This site on a NERD domain-containing protein from Deinococcus asks a binder to cover hydrophobic side chains that lie among charged ones. The target's Y151, F154 and V156 share a helix and the following loop with R147, K155 and E157, so burying the first group means accommodating the second.

Target: MTFFKRLFKPKPVEPELDDPDDTEQEDTPPQPRPIPKGVGDILGEMPDEWLIRENVTIERMSVDYIAVSPYGVFCIFEPAKRGKVTATPRGLYVNGDKIEPLPTDVTGVLKPLRKYLGVPLEPIMVFRDSEIMGSEVGALKIFSPERLKTYLTFKVEYLHSDTELREVLKRINVLLEEAKKWRY

Starting minibinder: SSEIEELRRFLEAGDYERFAALLLEYLADYFKEHSGDGSADDLEIVRKEVEKALERSSKRQMERFLRIVERQ

Backbone model:
């Protein structure tokens, strides 16, 4: 249990409350144009039982974030596009353009990833600074960052044992290590 | 707050139906204040989770809801 808890404690994303005397943390570079709060910010605000893995690749397809928790394993996608997002039974549209392929399509990343990880996966696509009409396309949830926070925060059903979660994380880590080999 | 104390009292009494009703009323006000036009969608997400916990009569899940709102 103690070893498992250390593995499941993600690094808090909240800014550290710095002592005003710590000048090294006070040097802020010139700010770029402000951007809306994103998935990384939301996941960093989650409690320590939420463990986050970024940029996971399987079969040359990528997942931006995998959030691993006792309440579920969530595959989160954060496209750069923003504007008017419309989720319909016929598909997902951004500014009138259909988005294909979706992670949940037959050719998408969810099928091989679920088979590899051995647990149900909840797919979520998050659009920053966008007007969102609808909430899902098939199994794929379509959220703003704020709605993602609400959705994850209010998960209360314990679905996964410590042993299951440790195994899932181990398998994700293997995928991350395989990706490093291709960069070199 | 008085709503939080009343939630706690319903939970201790095992009155999960009144707990759920008050919880959702409290959160409706919270989301209206913080989410504006999106508040109905936020509430619907939480309503689904609360309804599942209510069907199961799960005291542990109700306790987790209380802890979540206490931290807000």
């Amino acid at each position: 249990m103690t070893f498992f808890k250390r593995l499941f404690k993600p690094k808090p994303v909240e800014p550290e409350l710095d002592d005003p005397d710590d000048t090294e943390q006070e040097d802020t570079p010139p700010q770029p144009r402000p951007i809306p709060k994103g998935v990384g910010d939301i996941l960093g605000e989650m409690p320590d039982e939420w463990l986050i893995r970024e940029n996971v690749t399987i079969e040359r397809m990528s997942v931006d974030y995998i959030a691993v928790s006792p309440y579920g394993v969530f595959c989160i996608f954060e496209p750069a596009k923003r504007g008017k997002v419309t989720a319909t039974p016929r598909g997902l549209y951004v500014n009138g353009d259909k988005i294909e392929p979706l992670p949940t399509d037959v050719t998408g990343v969810l099928k091989p990833l679920r088979k590899y990880l051995g647990v149900p996966l909840e797919p979520i696509m998050v659009f920053r600074d966008s007007e969102i009409m609808g909430s899902e396309v098939g199994a794929l949830k379509i959220f703003s960052p704020e709605r993602l926070k609400t959705y994850l925060t209010f998960k209360v059903e314990y679905l996964h044992s410590d042993t299951e979660l440790r195994e899932v994380l181990k398998r994700i880590n293997v995928l991350l290590e395989e990706a490093k080999k291709w960069r070199y | 707050s008085s709503e939080i104390e009343e939630l706690r009292r319903f939970l201790e009494a095992g009155d999960y139906e009144r707990f759920a009703a008050l919880l959702l009323e409290y959160l409706a006000d919270y989301f209206k204040e913080h989410s504006g036009d999106g508040s109905a969608d936020d509430l619907e997400i939480v309503r689904k989770e609360v309804e599942k916990a209510l069907e199961r009569s799960s005291k542990r899940q109700m306790e987790r809801f209380l802890r979540i709102v206490e931290r807000q």

All structures and changes in binding here come from computation, with nothing measured. Mutations are always in the binder, and residues numbered above 140 are always the target's. The starting design, which is the first lead, meets the site with helices 2, 3 and 4.

## Candidate 1

D41S+R64Y is predicted to be strongly deleterious. On helix 3, serine still touches R147 but cannot keep the aspartate's salt bridge. On helix 4, tyrosine retains contact with V156 while losing the hydrogen bond to its backbone and the packing on target Y71. The binder shifts, and its D42 leaves T150.

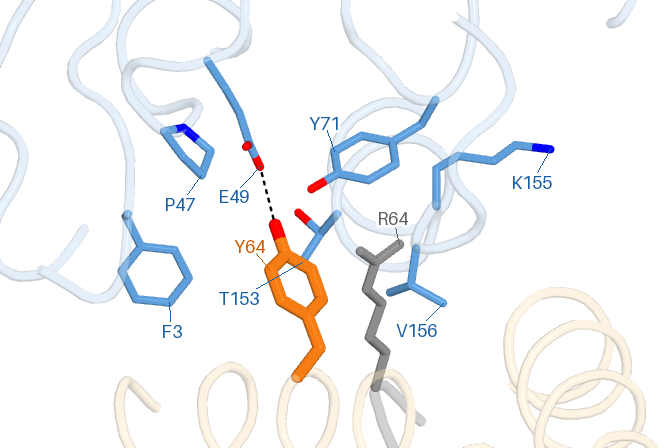
R64Y near target Y71 and V156, with the old side chain gray, the new one orange and target residues blue. Dashes in these pictures mark polar contacts in a single prediction; the text follows the consensus of the predictions, so the two can differ.

## Candidate 2

For R56H+F65S, the prediction is strongly deleterious. Binder R56 pairs with E157 in the current lead, and F65 covers F154 and V156. Histidine is mostly uncharged and serine small and polar, so both interactions plausibly suffer, but the model finds no reliable pose.

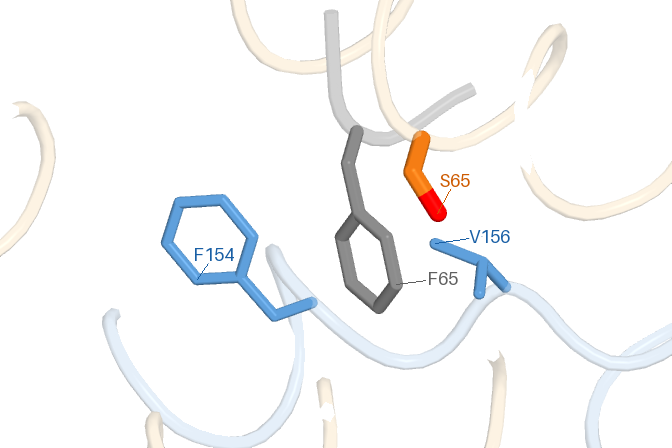
F65S beside target F154 and V156.

## Candidate 3

F31S+E49M is also predicted to be strongly deleterious. It removes the helix 2 ring that rests on T150 and the helix 3 charge that pairs with K155. The binder's placement becomes too uncertain to read new contacts.

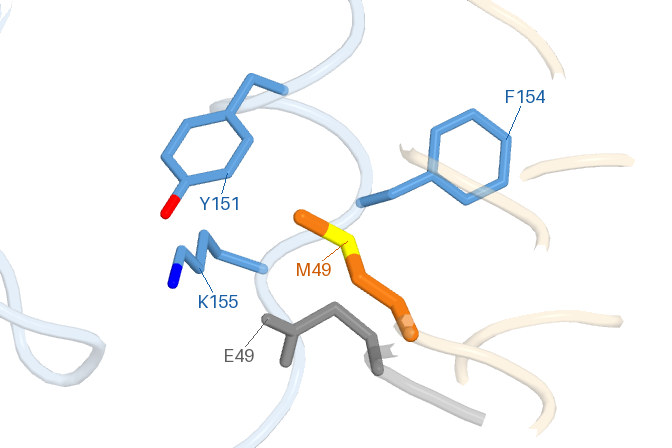
E49M beside target Y151, F154 and K155.

## Candidate 4

With F31A+D42I, the modelled effect is strongly deleterious. Alanine no longer reaches T150. Isoleucine packs there, but gives up the aspartate's hydrogen bond to T150 and salt bridge to R147. The binder moves and its L27 loses F154, suggesting that helix 2 is less well seated.

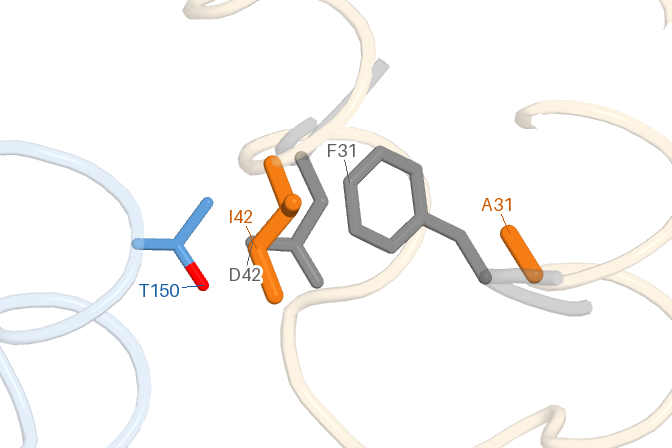
D42I and F31A near target T150, with the old binder overlaid on the new pose.

## Candidate 5

L27F+F65Y comes out strongly deleterious in the prediction. Both new rings still contact F154, and binder Y65 keeps V156, but I68 on helix 4 loses T153. Extra bulk or a poorly accommodated hydroxyl might be responsible; the contacts alone hardly explain so large a drop.

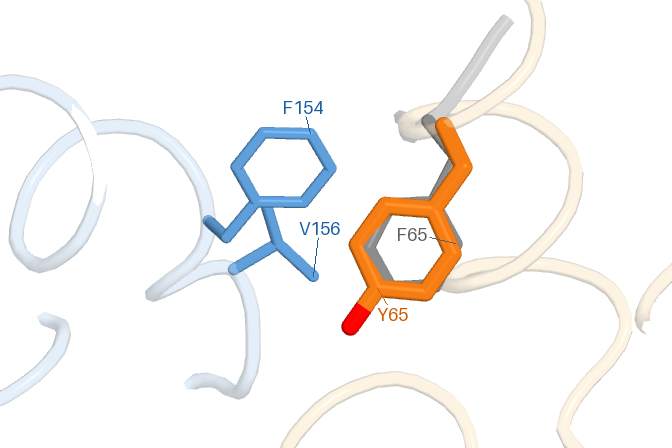
F65Y against target F154 and V156.

## Candidate 6

D42L+K52R is predicted to be beneficial and becomes the current lead. Leucine trades the aspartate's polar bonds for packing on E146, R147 and T150, probably exploiting the nonpolar parts of those side chains. Position 52, also on helix 3, exchanges a lysine close to the like-charged K155 for an arginine that grazes E157. Binder S35 gains a hydrogen bond to E146. Better packing and reduced repulsion could both contribute.

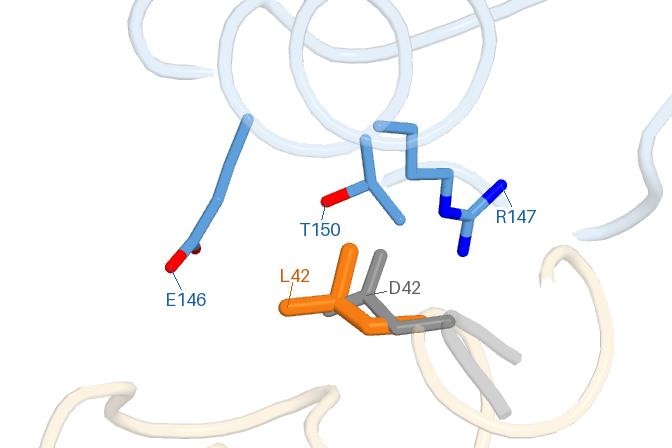
D42L among target E146, R147 and T150.

## Candidate 7

The computed effect of E49D+I68E is strongly deleterious, and no dependable pose emerges. Aspartate shortens the side chain that reaches K155. Glutamate puts a charge where isoleucine packs on T153 and F154, which would likely be costly to bury.

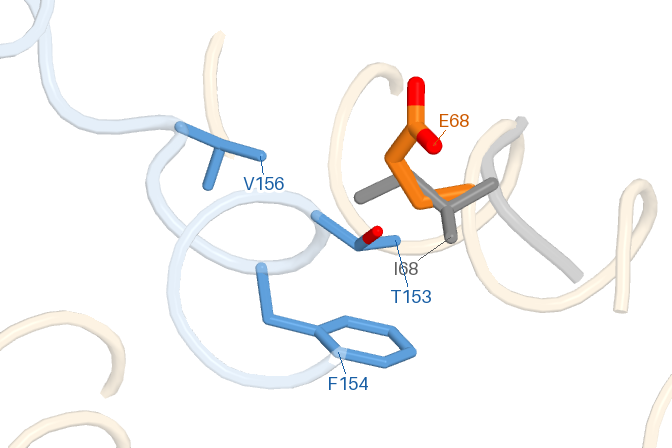
I68E near target T153, F154 and V156.

## Candidate 8

E49F+R56K is predicted to be beneficial, and both mutations join the current lead. Phenylalanine replaces the salt bridge to K155 with packing across Y151, F154 and K155, while binder K56 preserves the pairing with E157. The wider hydrophobic contact is a plausible source of the gain, though it is not isolated.

The pose also shifts. In this lead, binder R52 pairs with E157, R60 engages Y158, and R64 bonds to the target's E49 and Y71.

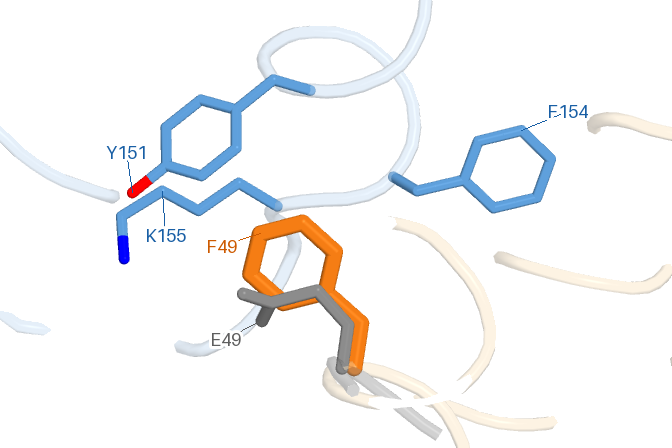
E49F against target Y151, F154 and K155.

## Candidate 9

F49D+R64K is expected to be strongly deleterious. Lysine keeps the salt bridge to target E49 and the hydrogen bond to target Y71, whereas aspartate holds none of the ring's contacts, pointing to position 49 as the likelier cause. As the binder moves, its F31 gains T150, but L42 loses E146 and I45 loses R147 and T150.

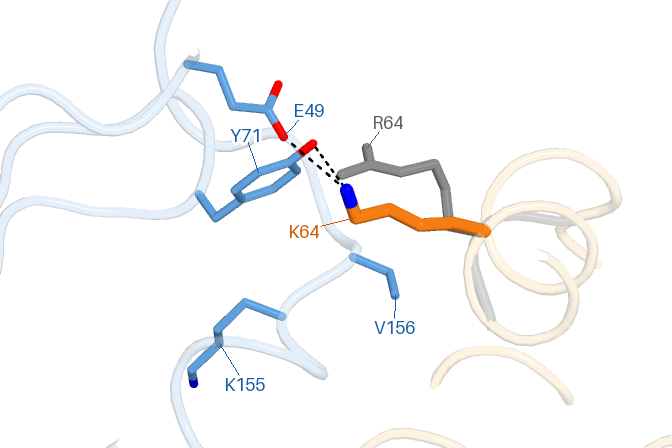
R64K near target E49, Y71 and V156, with the old binder overlaid on the new pose.

## Candidate 10

Prediction makes L42F+R64M strongly deleterious. The ring leaves E146 and spreads over F143, R147, T150 and Y151, while methionine retains only V156. In the shifted pose, binder D41 and I45 both lose R147. The ring may be too bulky, gaining contacts at its neighbours' expense.

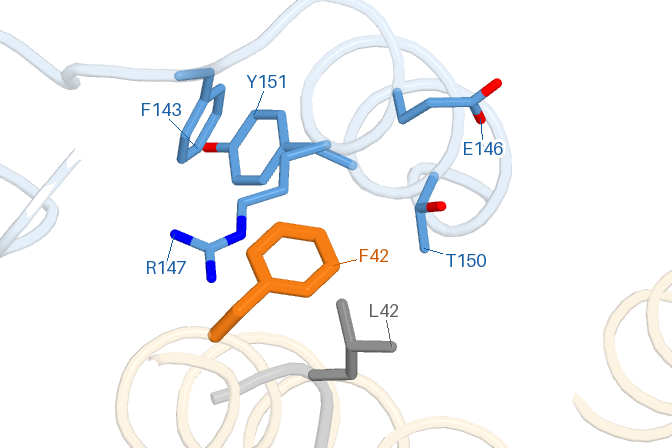
L42F among target F143, E146, R147, T150 and Y151.

## Candidate 11

L27F+R60A is predicted to be deleterious. Phenylalanine keeps the contact with F154, but alanine on helix 4 loses both packing and a hydrogen bond to Y158. The pose changes, with binder R64 leaving target E49 and Y71 for Y158 and the V156 backbone. That exchange apparently does not compensate.

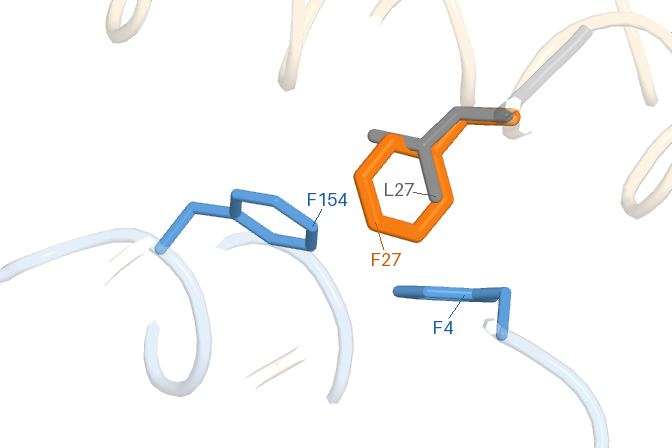
L27F near target F4 and F154, with the old binder overlaid on the new pose.

## Candidate 12

For F49M+R60Y, the computed outcome is deleterious. Methionine reaches the same Y151, F154 and K155, though perhaps less snugly than a flat ring. Tyrosine loses Y158 and only brushes V156, and binder I45 slips off T150 as the pose moves. Either mutation could carry the cost.

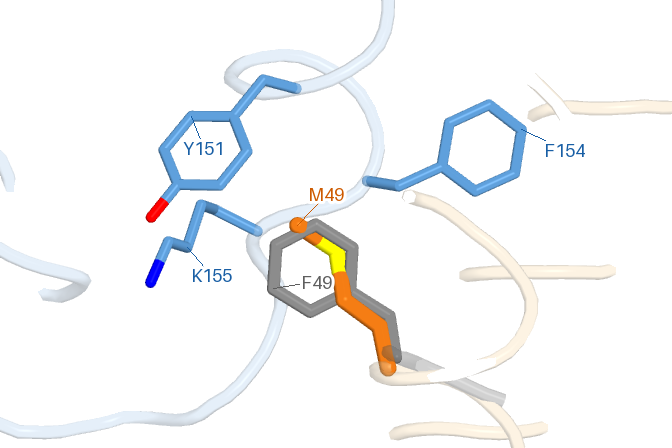
F49M against target Y151, F154 and K155.

## Candidate 13

L42I+R64Q is predicted to be neutral and is not carried forward. Isoleucine keeps E146 and R147 and adds T150. Glutamine holds V156 but drops the bonds to target E49 and Y71, so those are either dispensable or offset by the added packing. Isoleucine's tolerance here hints that F31A was the greater problem in candidate 4, although the backgrounds differ.

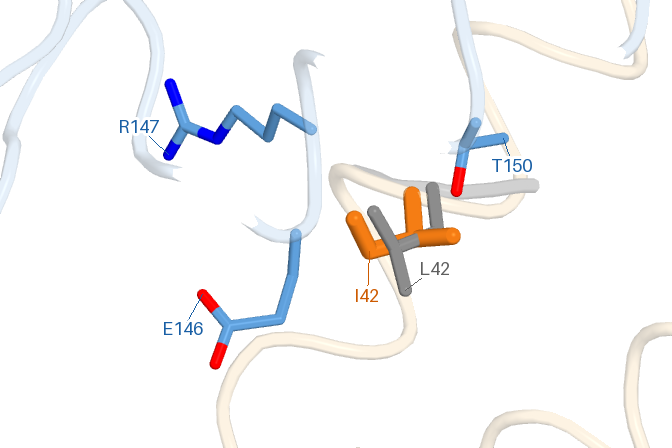
L42I among target E146, R147 and T150.

## Candidate 14

S1N+F49P has a deleterious predicted effect. Neither residue at the binder's N-terminus makes lasting target contact, so proline is the likelier cause. It loses Y151 and K155, only skims F154 in a shifted pose, and may distort helix 3.

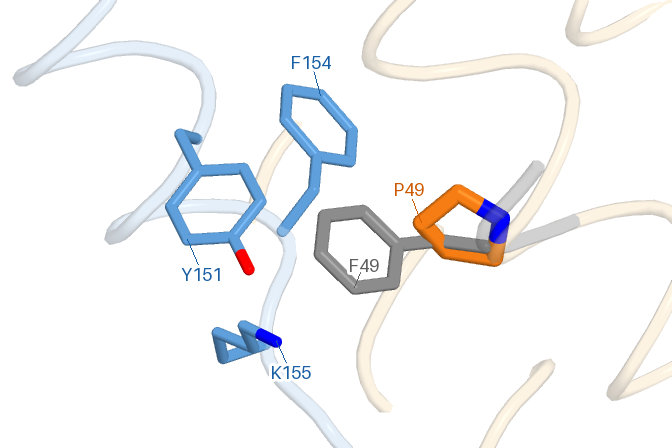
F49P near target Y151, F154 and K155.

## Candidate 15

The prediction for L27M+R60F is neutral, leaving the current lead in place. Despite a shift in pose, methionine stays on F154 and phenylalanine packs on Y158 without the hydrogen bond. Since alanine and tyrosine both lose Y158, packing there may matter more than the bond.

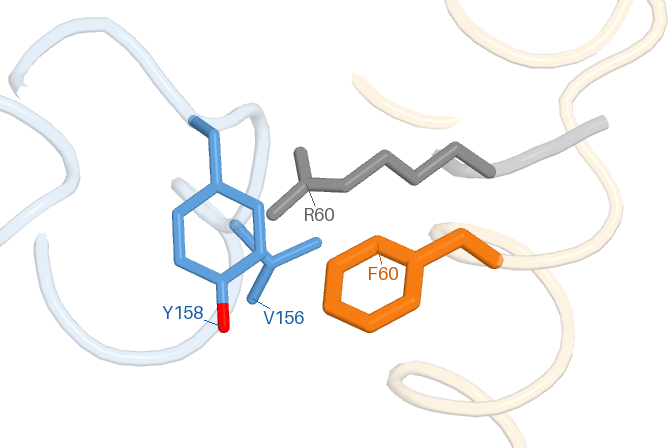
R60F near target V156 and Y158.

## Candidate 16

K56R+F65N is predicted to be strongly deleterious, with no trustworthy pose. Arginine already pairs with E157 in earlier leads, so suspicion falls on asparagine, a polar replacement for the ring covering F154 and V156.

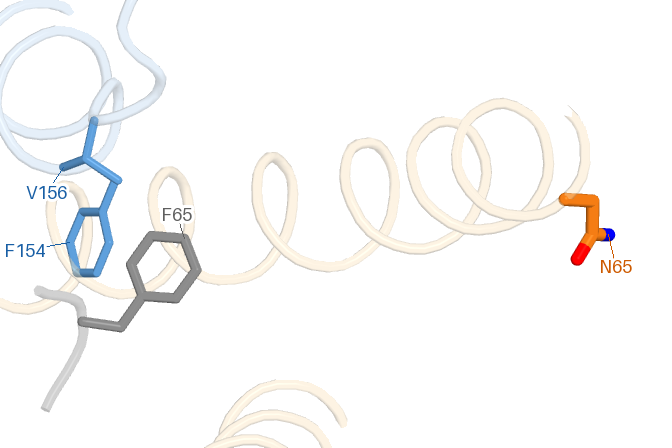
F65N near target F154 and V156, with the variant overlaid on the earlier design's pose.

## What the target favors

The best design is candidate 8, carrying D42L+E49F+K52R+R56K. It has a confidently modelled interface and is predicted to bind far better than the start.

Final sequence: SSEIEELRRFLEAGDYERFAALLLEYLADYFKEHSGDGSADLLEIVRKFVERALEKSSKRQMERFLRIVERQ

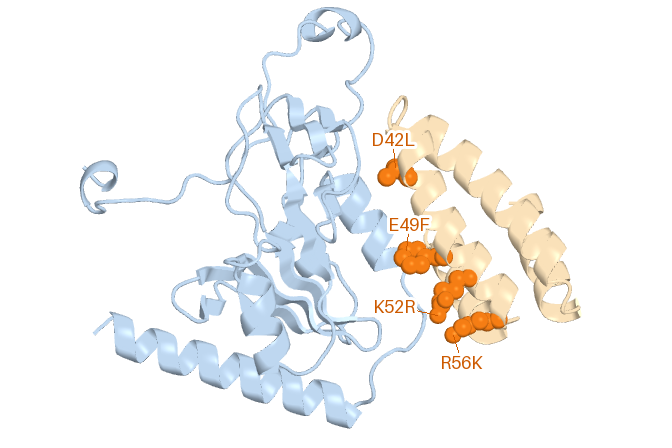
The final complex, with the target pale blue, the binder pale orange and side chains changed from the start shown as orange spheres.

The predictions favor a hydrophobic centre around target F154, built from binder L27, V46, F49, F65 and I68, with I45 covering T150 and Y151. Phenylalanine appears best among the residues tried at 49 and 65. Position 42 suits leucine or isoleucine against E146 and R147, and methionine appears tolerated at 27.

Around that centre, they favor an acid at binder position 41 for R147, positive charges at 52 and 56 for E157, and a side chain at 60 that packs on Y158. Position 64 always touches V156, but its polar bonds look negotiable.

They disfavor aspartate or proline at 49, polar replacements at 65, a charge at 68, and phenylalanine at 27 or 42. Small residues at 31 also fare poorly in the starting design. Every mutation was evaluated with a partner, so these individual preferences remain inferences.